Substitutions in a minibinder against a Nitrospira transcriptional regulator

The starting design was an 83-residue minibinder that laid its third helix across a largely helical face of the target, a Nitrospira transcriptional regulator or possibly one domain of it. All structures were computed, and each outcome is a forecast of binding rather than a measurement.

Target sequence: MEPIIPRDVGLFILKRIDSIAQLEAVLLLRQSPDTWWECKEVADRLYIPEKNCAPILAGLCGQGLLVCVNEQTKPVYRYRPDTGDLREMVDRLAYYYSKHLVPVSNLVHAKARTRIEGFARAFDLTSEE

Starting design: QSLESSKIMAKRIIKSLKKQGNSEEDIREAFRKRGLIDEDDDLEETIVELLMLMEHLNEENGPYYRLEEDEDGNIRLVRIPHQ

Co-folded model of the target and the binder:
């Protein structure tokens, strides 16, 4: 039985994609790779608060998926994967997200829930495991 | 709400956990056991990322969480029942 999402794409999601908003942000900018975006513009297109979008874009820059420069003390962002391998992986992610929306979304949501549940448990440092 | 407010809260969380008698390495080990932090990661930055992730979950109609401070000054992450 073949998995709906290839193993390498699934591992990329587990390693790199922390939220649906983050996934949609990188794919939005990928569609217009020569366009520079302000955070507010991205947030408006994704229907999320700017306060939530800013750390997403900064994180994507830190991962080497976007490039960030300052324009009059205001950051602007553009799609630019650091390597051809990373670019190809994002292209495959875009394909599988468009074709298999629910399985990809479920994988992202399960990861996020697991991380926050672990965060809550870490507050109780007397707990086993 | 902002990255700056999350940094302030992250420092408060670390201070609260240390006040409870935990060293930074104790805190890192608890996070490491739960897959939250790697050896090269900064603890404060990790908590900032987790706080922002928590905010996204609260907005996506999943389990609701909030930070609470108890009578002893300890900060906890409390699950709020969802209808």
């Amino acid at each position: 039985m073949e998995p709906i999402i290839p193993r390498d794409v699934g591992l990329f999601i587990l390693k790199r994609i922390d939220s649906i908003a983050q996934l949609e942000a990188v794919l939005l900018l990928r569609q217009s790779p020569d366009t520079w975006w302000e955070c507010k513009e991205v947030a408006d297109r994704l229907y999320i608060p700017e306060k939530n979008c800013a750390p997403i874009l900064a994180g994507l820059c830190g991962q080497g998926l976007l490039v960030c420069v300052n324009e009059q003390t205001k950051p602007v962002y553009r799609y630019r994967p650091d390597t051809g391998d990373l670019r190809e992986m994002v292209d495959r992610l875009a394909y599988y997200y468009s074709k298999h929306l629910v399985p990809v979304s479920n994988l992202v949501h399960a990861k996020a829930r697991t991380r926050i549940e672990g965060f809550a448990r870490a507050f109780d440092l007397t707990s086993e495991e | 709400q902002s990255l700056e407010s999350s940094k302030i809260m992250a420092k408060r969380i670390i201070k609260s956990l240390k006040k409870q008698g935990n060293s930074e390495e104790d805190i890192r080990e608890a996070f490491r056991k739960r897959g939250l932090i790697d050896e090269d990661d900064d603890l404060e930055e990790t908590i900032v990322e987790l706080l922002m992730l928590m905010e996204h979950l609260n907005e996506e109609n999943g389990p609701y969480y909030r930070l609470e401070e108890d009578e002893d000054g300890n900060i906890r992450l409390v699950r709020i029942p969802h209808q």

Binder F31, L36, I47, L50, L51 and L77 surrounded target F119, while binder L53, L57 and Y65 covered target I116. At the polar edge, binder E55 formed a salt bridge with target K51, and binder E59 and E60 hydrogen-bonded to target N52 and H109, respectively. Each trial altered the binder and was compared with the parent sequence, the best design up to that point.

1. The first trial changed I to T at position 47 and L to I at position 57. The isoleucine had rested on target F119, and the leucine on target A112, R113 and I116. The variant ranked lower and could not be placed reliably on the target. Threonine may have been too small and polar for the aromatic ring, or isoleucine's branch near the backbone may have fitted poorly.

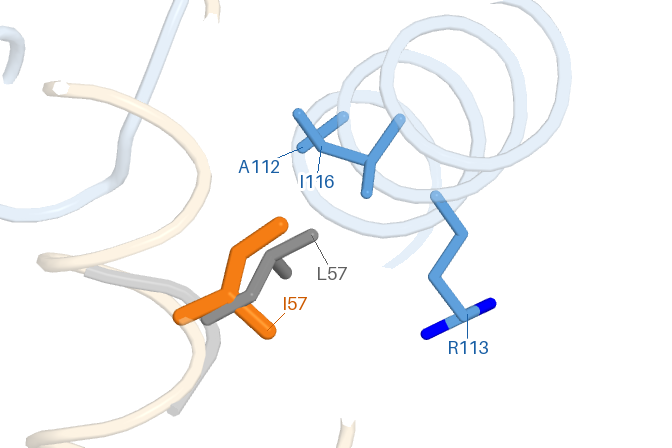
L to I at binder position 57, overlaid on the parent's pose near target A112, R113 and I116, with the old side chain gray, the new one orange and target residues blue. Here and below, any dashes link polar atoms that lie close in one sampled model; some don't hold up in repeat predictions, and the text doesn't count them.

2. R to N at position 34 was paired with L to W at position 50. The arginine had lain along target G118, R121 and A122, close to R121's like charge, and the leucine had met target F119. The result was a predicted loss, with no dependable binding mode. Any relief from repulsion was perhaps outweighed by asparagine's short reach or by tryptophan crowding F119.

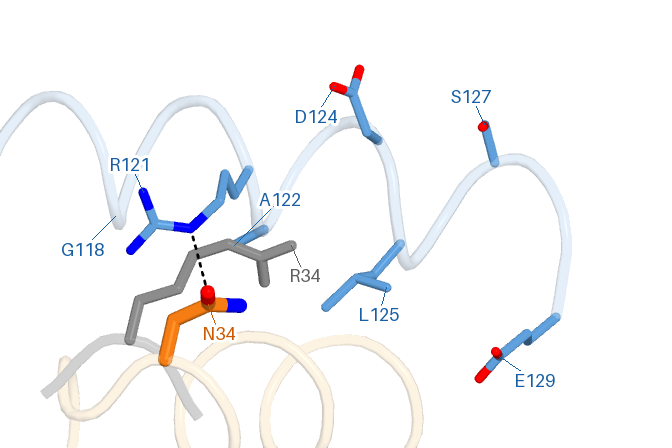
R to N at binder position 34, beside target G118, R121 and A122.

3. Next came L to Y at position 36 and E to V at position 55, replacing a loop contact with target R115 and F119 and the salt bridge to target K51. This pair underperformed in silico, and its placement was uncertain. Valine could not keep the ion pair, and tyrosine brought a hydroxyl to a greasy patch. Either could have contributed.

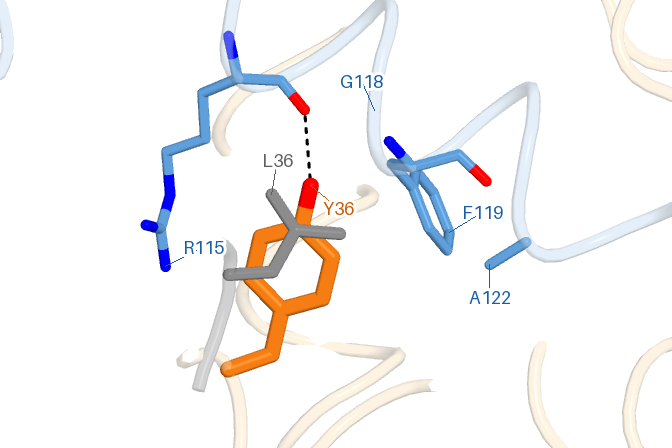
L to Y at binder position 36, near target R115, G118, F119 and A122.

4. This trial combined L to I at position 17, E to A at position 60 and L to G at position 77. Binder L17 had grazed target F123 and L125, E60 had bonded to target H109, and L77 had covered target F119, A120 and F123. The modelled interface deteriorated, leaving no trustworthy pose. Removing a hydrogen bond and an entire hydrophobic side chain together plausibly explained it.

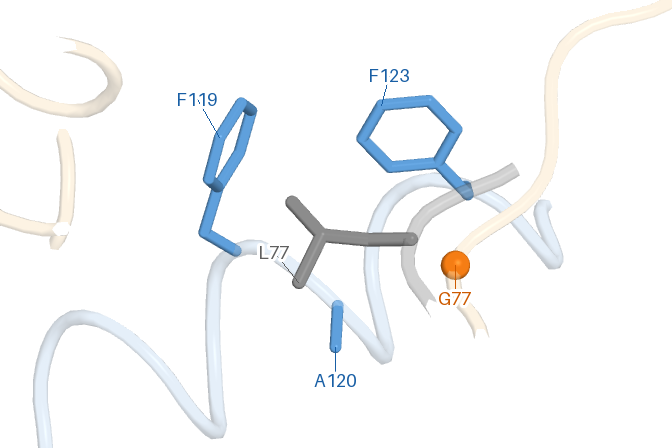
L to G at binder position 77, overlaid on the parent's pose by target F119, A120 and F123.

5. K to Y at position 33 accompanied L to Y at position 36. The lysine had only brushed target S127, E128 and E129, while the leucine had touched target R115 and F119. The variant ranked lower and did not dock convincingly. Tyrosine 36 was shared with trial 3, making it a suspect, though it was never tested alone.

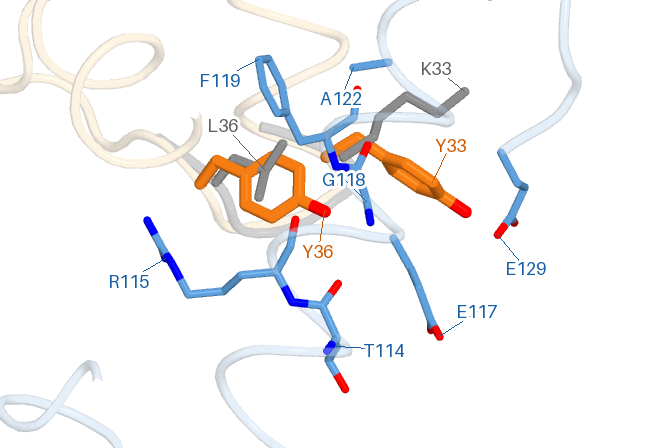
K to Y at binder position 33 and L to Y at position 36, overlaid on the parent's pose near target R115, F119 and E129.

6. The substitutions were P to D at position 63, which had no consistent target contact, and L to I at position 67, which had skimmed target F123. The ranking was essentially unchanged, and the parent sequence stayed. Binder D63 formed a salt bridge with target R113, and I67 had no regular partner. Binder E60 gained a bond to the backbone of target I20, and binder N61 met target H109. An exposed ion pair competes with water, which may explain the lack of benefit.

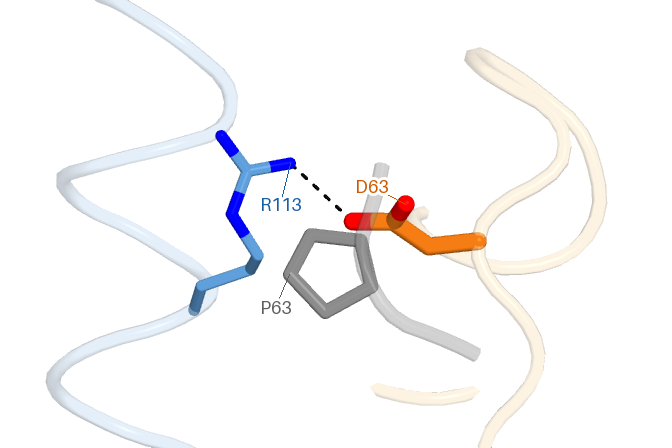
P to D at binder position 63, beside target R113, with the old binder overlaid on the new pose.

7. L to I at position 36 went with L to F at position 53. The first leucine had contacted target R115 and F119, and the second had nestled among target D18, A112, R115 and I116. A predicted loss followed, with the binder's position unresolved. Both replacements were hydrophobic, so shape was a likelier problem than polarity.

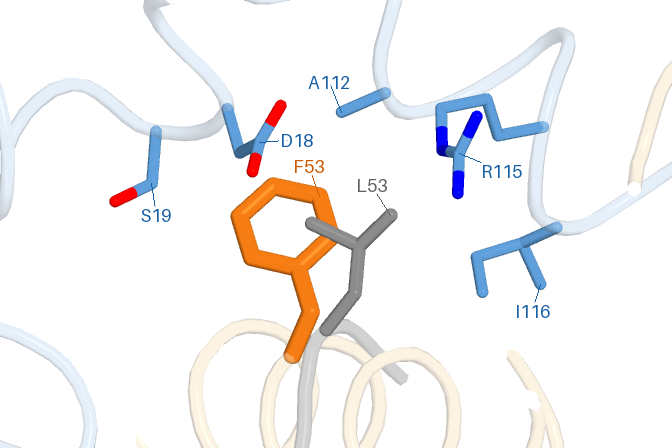
L to F at binder position 53, overlaid on the parent's pose among target D18, A112, R115 and I116.

8. Here L to I at position 51 joined E to A at position 59. The leucine had touched target F119, and the glutamate had hydrogen-bonded to target N52. The variant ranked about level and was not adopted. Binder I51 kept the F119 contact, while A59 only grazed N52. The hydrogen bond therefore seemed dispensable, and position 51 appeared to accept either isomer.

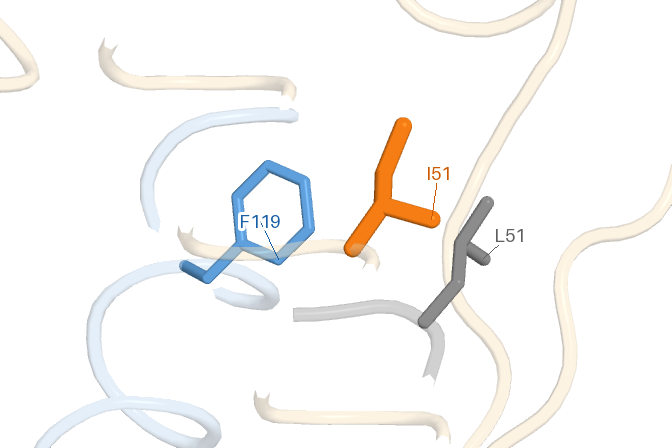
L to I at binder position 51, against target F119.

9. This variant carried L to F at position 17, L to W at position 53 and Y to I at position 65. Binder L17 had been marginal to target F123 and L125, L53 had sat among target D18, A112, R115 and I116, and Y65 had leaned on I116. It underperformed in silico and yielded no credible complex. Tryptophan may have overfilled its site, or losing the ring at 65 may have uncovered I116.

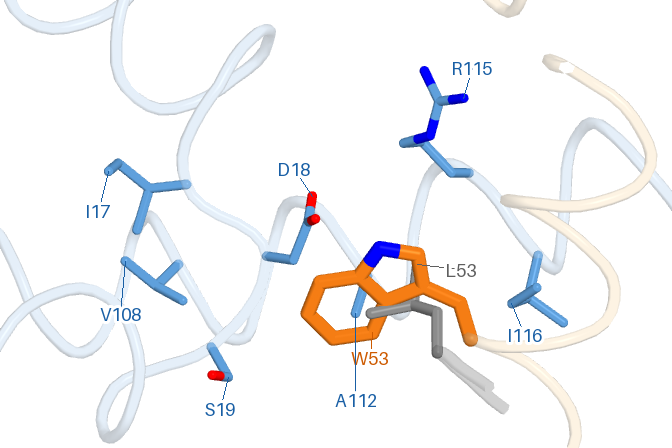
L to W at binder position 53, near target D18, A112, R115 and I116.

10. L to F at position 57 was combined with Y to F at position 65. The leucine had touched target A112, R113 and I116, and the tyrosine I116. The modelled interface improved, and this became the parent sequence. Binder F57 kept the same partners, and F65 reached target E117 as well as I116. Elsewhere, binder L17 settled against target F123, binder L77 reached I116, and binder E60 bonded to the backbone of target I20. The two rings probably made a fuller nonpolar cover for I116, though their contributions were not separated.

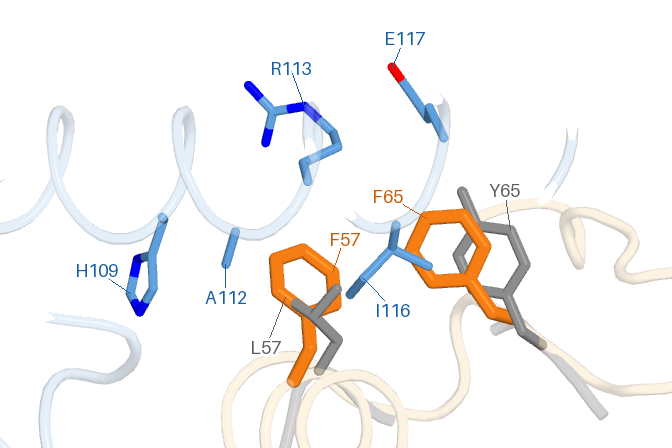
L to F at binder position 57 and Y to F at position 65, over target A112, R113, I116 and E117.

11. The next trial made L to A at position 36, E to R at position 59 and F to Y at position 65. The old residues had contacted target R115 and F119, target N52, and target I116 and E117, respectively. The variant ranked far lower, without a reliable pose. Tyrosine 65 had been compatible with docking in the starting design, so the shortened side chain at 36 or the charge reversal at 59 probably added to the damage.

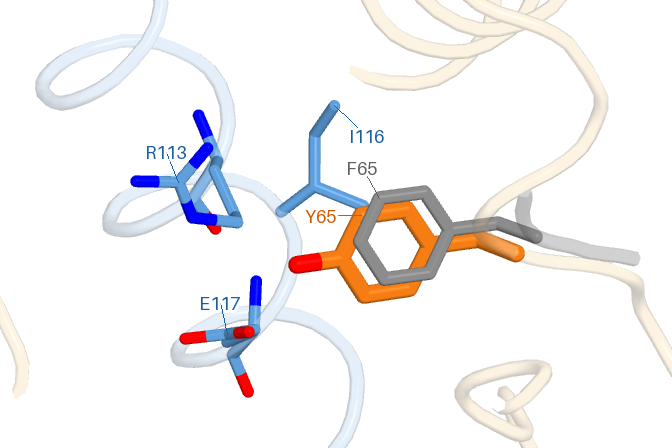
F to Y at binder position 65, overlaid on the parent's pose by target R113, I116 and E117.

12. L to R at position 53 came with F to V at position 65. The leucine had lain among target D18, A112, R115 and I116, and the phenylalanine against I116 and E117. The predicted loss was large, and the docking was ambiguous. Arginine might have paired with D18, but it also brought positive charge toward R115, and both substitutions likely thinned the hydrophobic cover on I116.

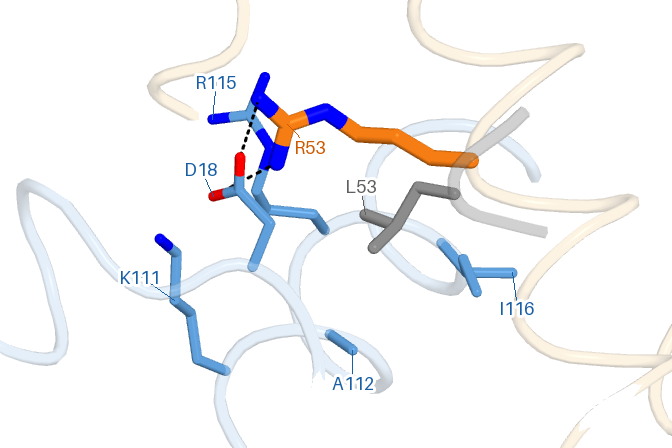
L to R at binder position 53, near target D18, A112, R115 and I116.

13. The substitutions were D to F at position 26 and E to Q at position 60. The aspartate had scarcely met target L125, whereas the glutamate had rested on target I20 and hydrogen-bonded to target H109 and the backbone of I20 and A21. The variant underperformed in silico, with no well-defined placement. Glutamine's neutral amide may have been a poorer acceptor for those bonds, although the added ring could also have interfered.

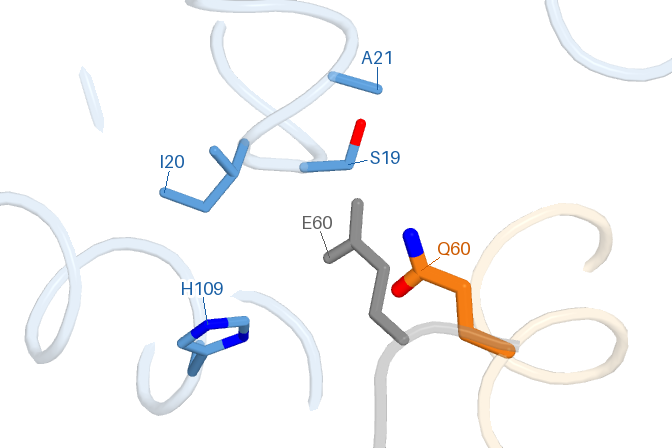
E to Q at binder position 60, beside target S19, I20, A21 and H109.

14. L to N at position 50 was tried with F to Y at position 65. The leucine had lain against target F119, and the phenylalanine against target I116 and E117. The modelled interface deteriorated sharply, and no pose could be trusted. A polar amide in the cluster around F119 seemed the likelier cause, perhaps compounded by restoring the hydroxyl at 65.

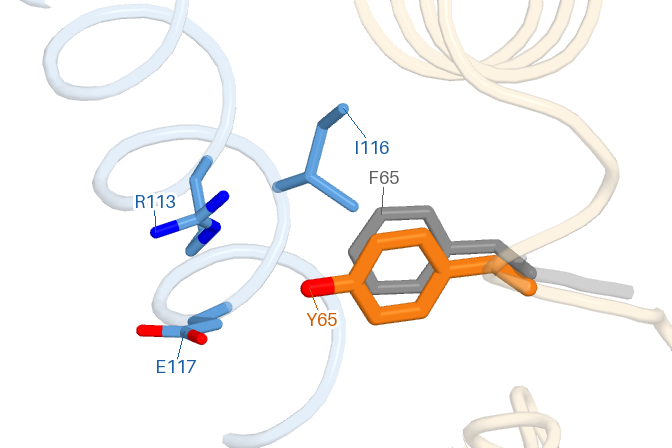
F to Y at binder position 65, near target R113, I116 and E117.

15. L to F at position 36 was paired with L to F at position 53. The former leucine had touched target R115 and F119, and the latter target D18, A112, R115 and I116. There was little predicted change, and the parent sequence was retained. Both rings kept those partners, with binder F36 adding target G118. Binder F65 gained target R113, while binder M52 lost target P55. Phenylalanine could thus fit at 53, suggesting that the loss in trial 7 reflected isoleucine 36 or the different parent.

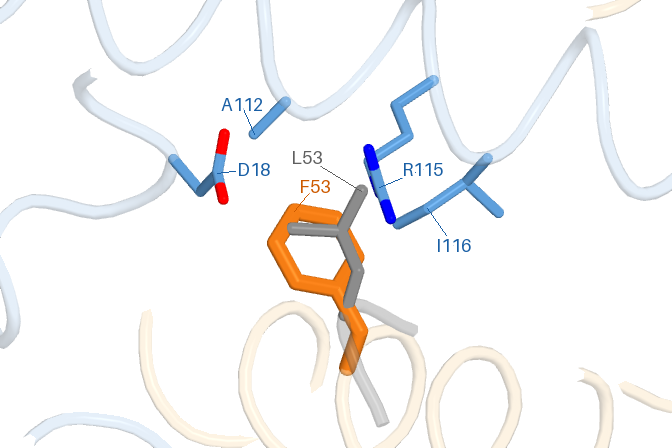
L to F at binder position 53, among target D18, A112, R115 and I116.

16. This trial made H to N at position 56 and L to V at position 77. The histidine had rested on target N52, and the leucine on target I116, F119, A120 and F123. The variant ranked higher and became the parent sequence. Binder N56 only brushed target S19, and V77 kept its partners except I116. Binder E60 gained target S19, while binder L17 lost F123. Smaller side chains may have eased seating, but the contacts did not clearly explain the gain.

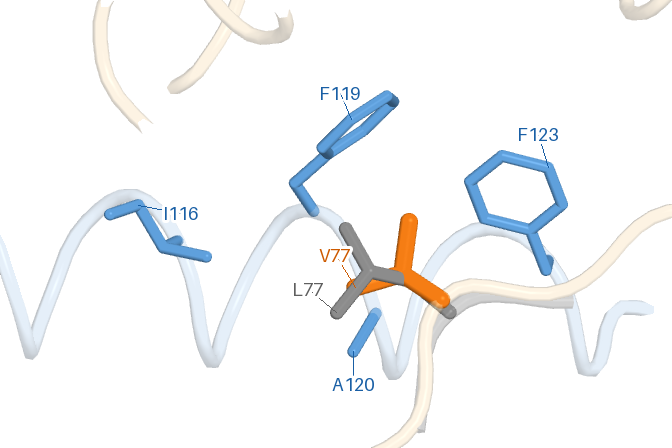
L to V at binder position 77, near target I116, F119, A120 and F123.

17. N to K at position 22, R to V at position 34 and L to D at position 53 came together. The asparagine had touched target L125, the arginine target G118, R121 and A122, and the leucine target D18, A112, R115 and I116. A large predicted loss resulted. Binder K22 bonded to the backbone of target T126, V34 kept G118 and R121, and D53 traded its packing for a salt bridge with R115. Binder L17 and K33 gained target F123 and L125, respectively, while binder E60 lost target S19. The new polar bonds probably could not repay the hydrophobic contact lost at 53.

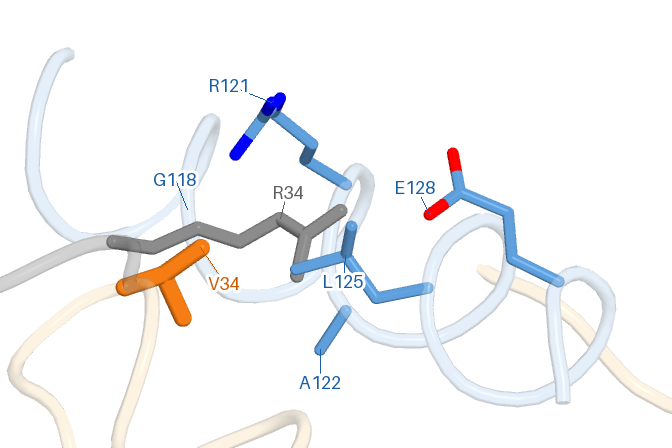
R to V at binder position 34, beside target G118, R121 and A122.

18. The substitutions were R to Q at position 34, E to N at position 55 and N to V at position 61. The arginine had lain along target G118, R121 and A122, the glutamate by now only grazed target N52, and the asparagine had touched target H109. The variant outperformed the parent sequence in silico and replaced it. Binder Q34 kept its partners, added target L125 and hydrogen-bonded to R121. Binder N55 bonded to N52, V61 stayed against H109, and binder E60 and L17 gained packing with target H109 and F123, respectively. Glutamine plausibly offered reach without a like charge, though no substitution was isolated.

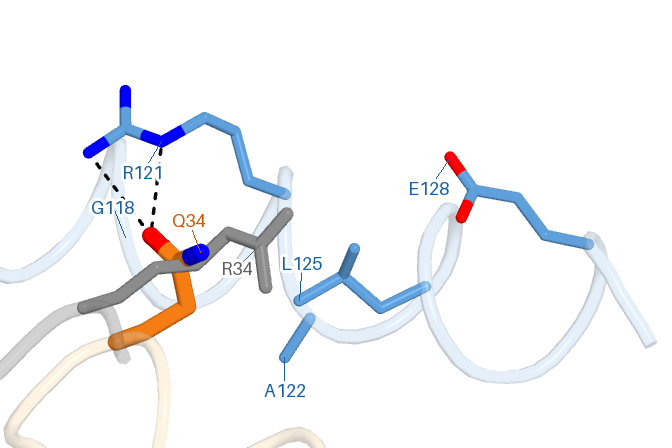
R to Q at binder position 34, near target G118, R121, A122 and L125.

19. F to L at position 57, F to Y at position 65 and V to L at position 77 restored starting residues. Binder F57 had touched target H109, A112, R113 and I116, F65 target R113, I116 and E117, and V77 target F119, A120 and F123. The variant ranked lower. Binder L57 lost I116, Y65 touched I116 and A120, and L77 kept valine's partners. Binder N22 bonded to the backbone of target T126 and binder Y64 to E117, but binder R79 lost its salt bridge with E117. Thinner packing around I116 was a plausible cause, consistent with trial 10.

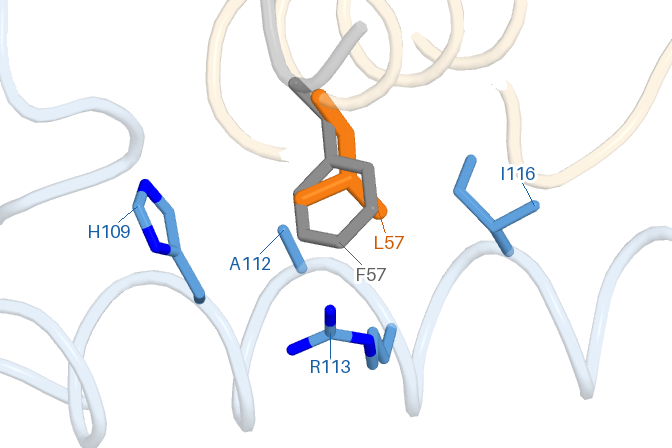
F to L at binder position 57, over target H109, A112, R113 and I116.

The best design came from trial 18 and also carried the substitutions of trials 10 and 16. It ranked far higher than the start, with a confidently modelled interface.

Final design: QSLESSKIMAKRIIKSLKKQGNSEEDIREAFRKQGLIDEDDDLEETIVELLMLMNNFNEEVGPYFRLEEDEDGNIRVVRIPHQ

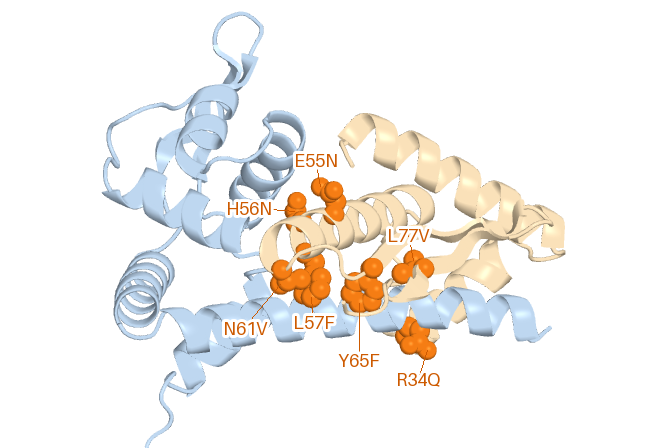
The final complex, with the target pale blue, the binder pale orange and side chains that differ from the start as orange spheres.

The predictions favored a hydrophobic cover over target I116, F119 and F123. That meant phenylalanines at binder positions 57 and 65 and leucine at 53, where phenylalanine was also tolerated. Around F119 they favored binder F31, medium-sized nonpolar side chains at 36, 47, 50 and 51, and valine at 77, which also reached F123. At the rim, the preferred design had glutamate at 60 for target H109 and the I20 and A21 backbone, neutral glutamine at 34 for target R121, asparagines at 55 and 56, and valine at 61.

Because substitutions always came in groups, the cautions remained inferences. The predictions disfavored variants with charge at binder position 53, tryptophan at 50 or 53, polar residues at 47 or 50, tyrosine, isoleucine or alanine at 36, glycine at 77, no ring at 65, or no carboxylate at 60. Added salt bridges brought no evident predicted benefit, least of all in place of hydrophobic packing.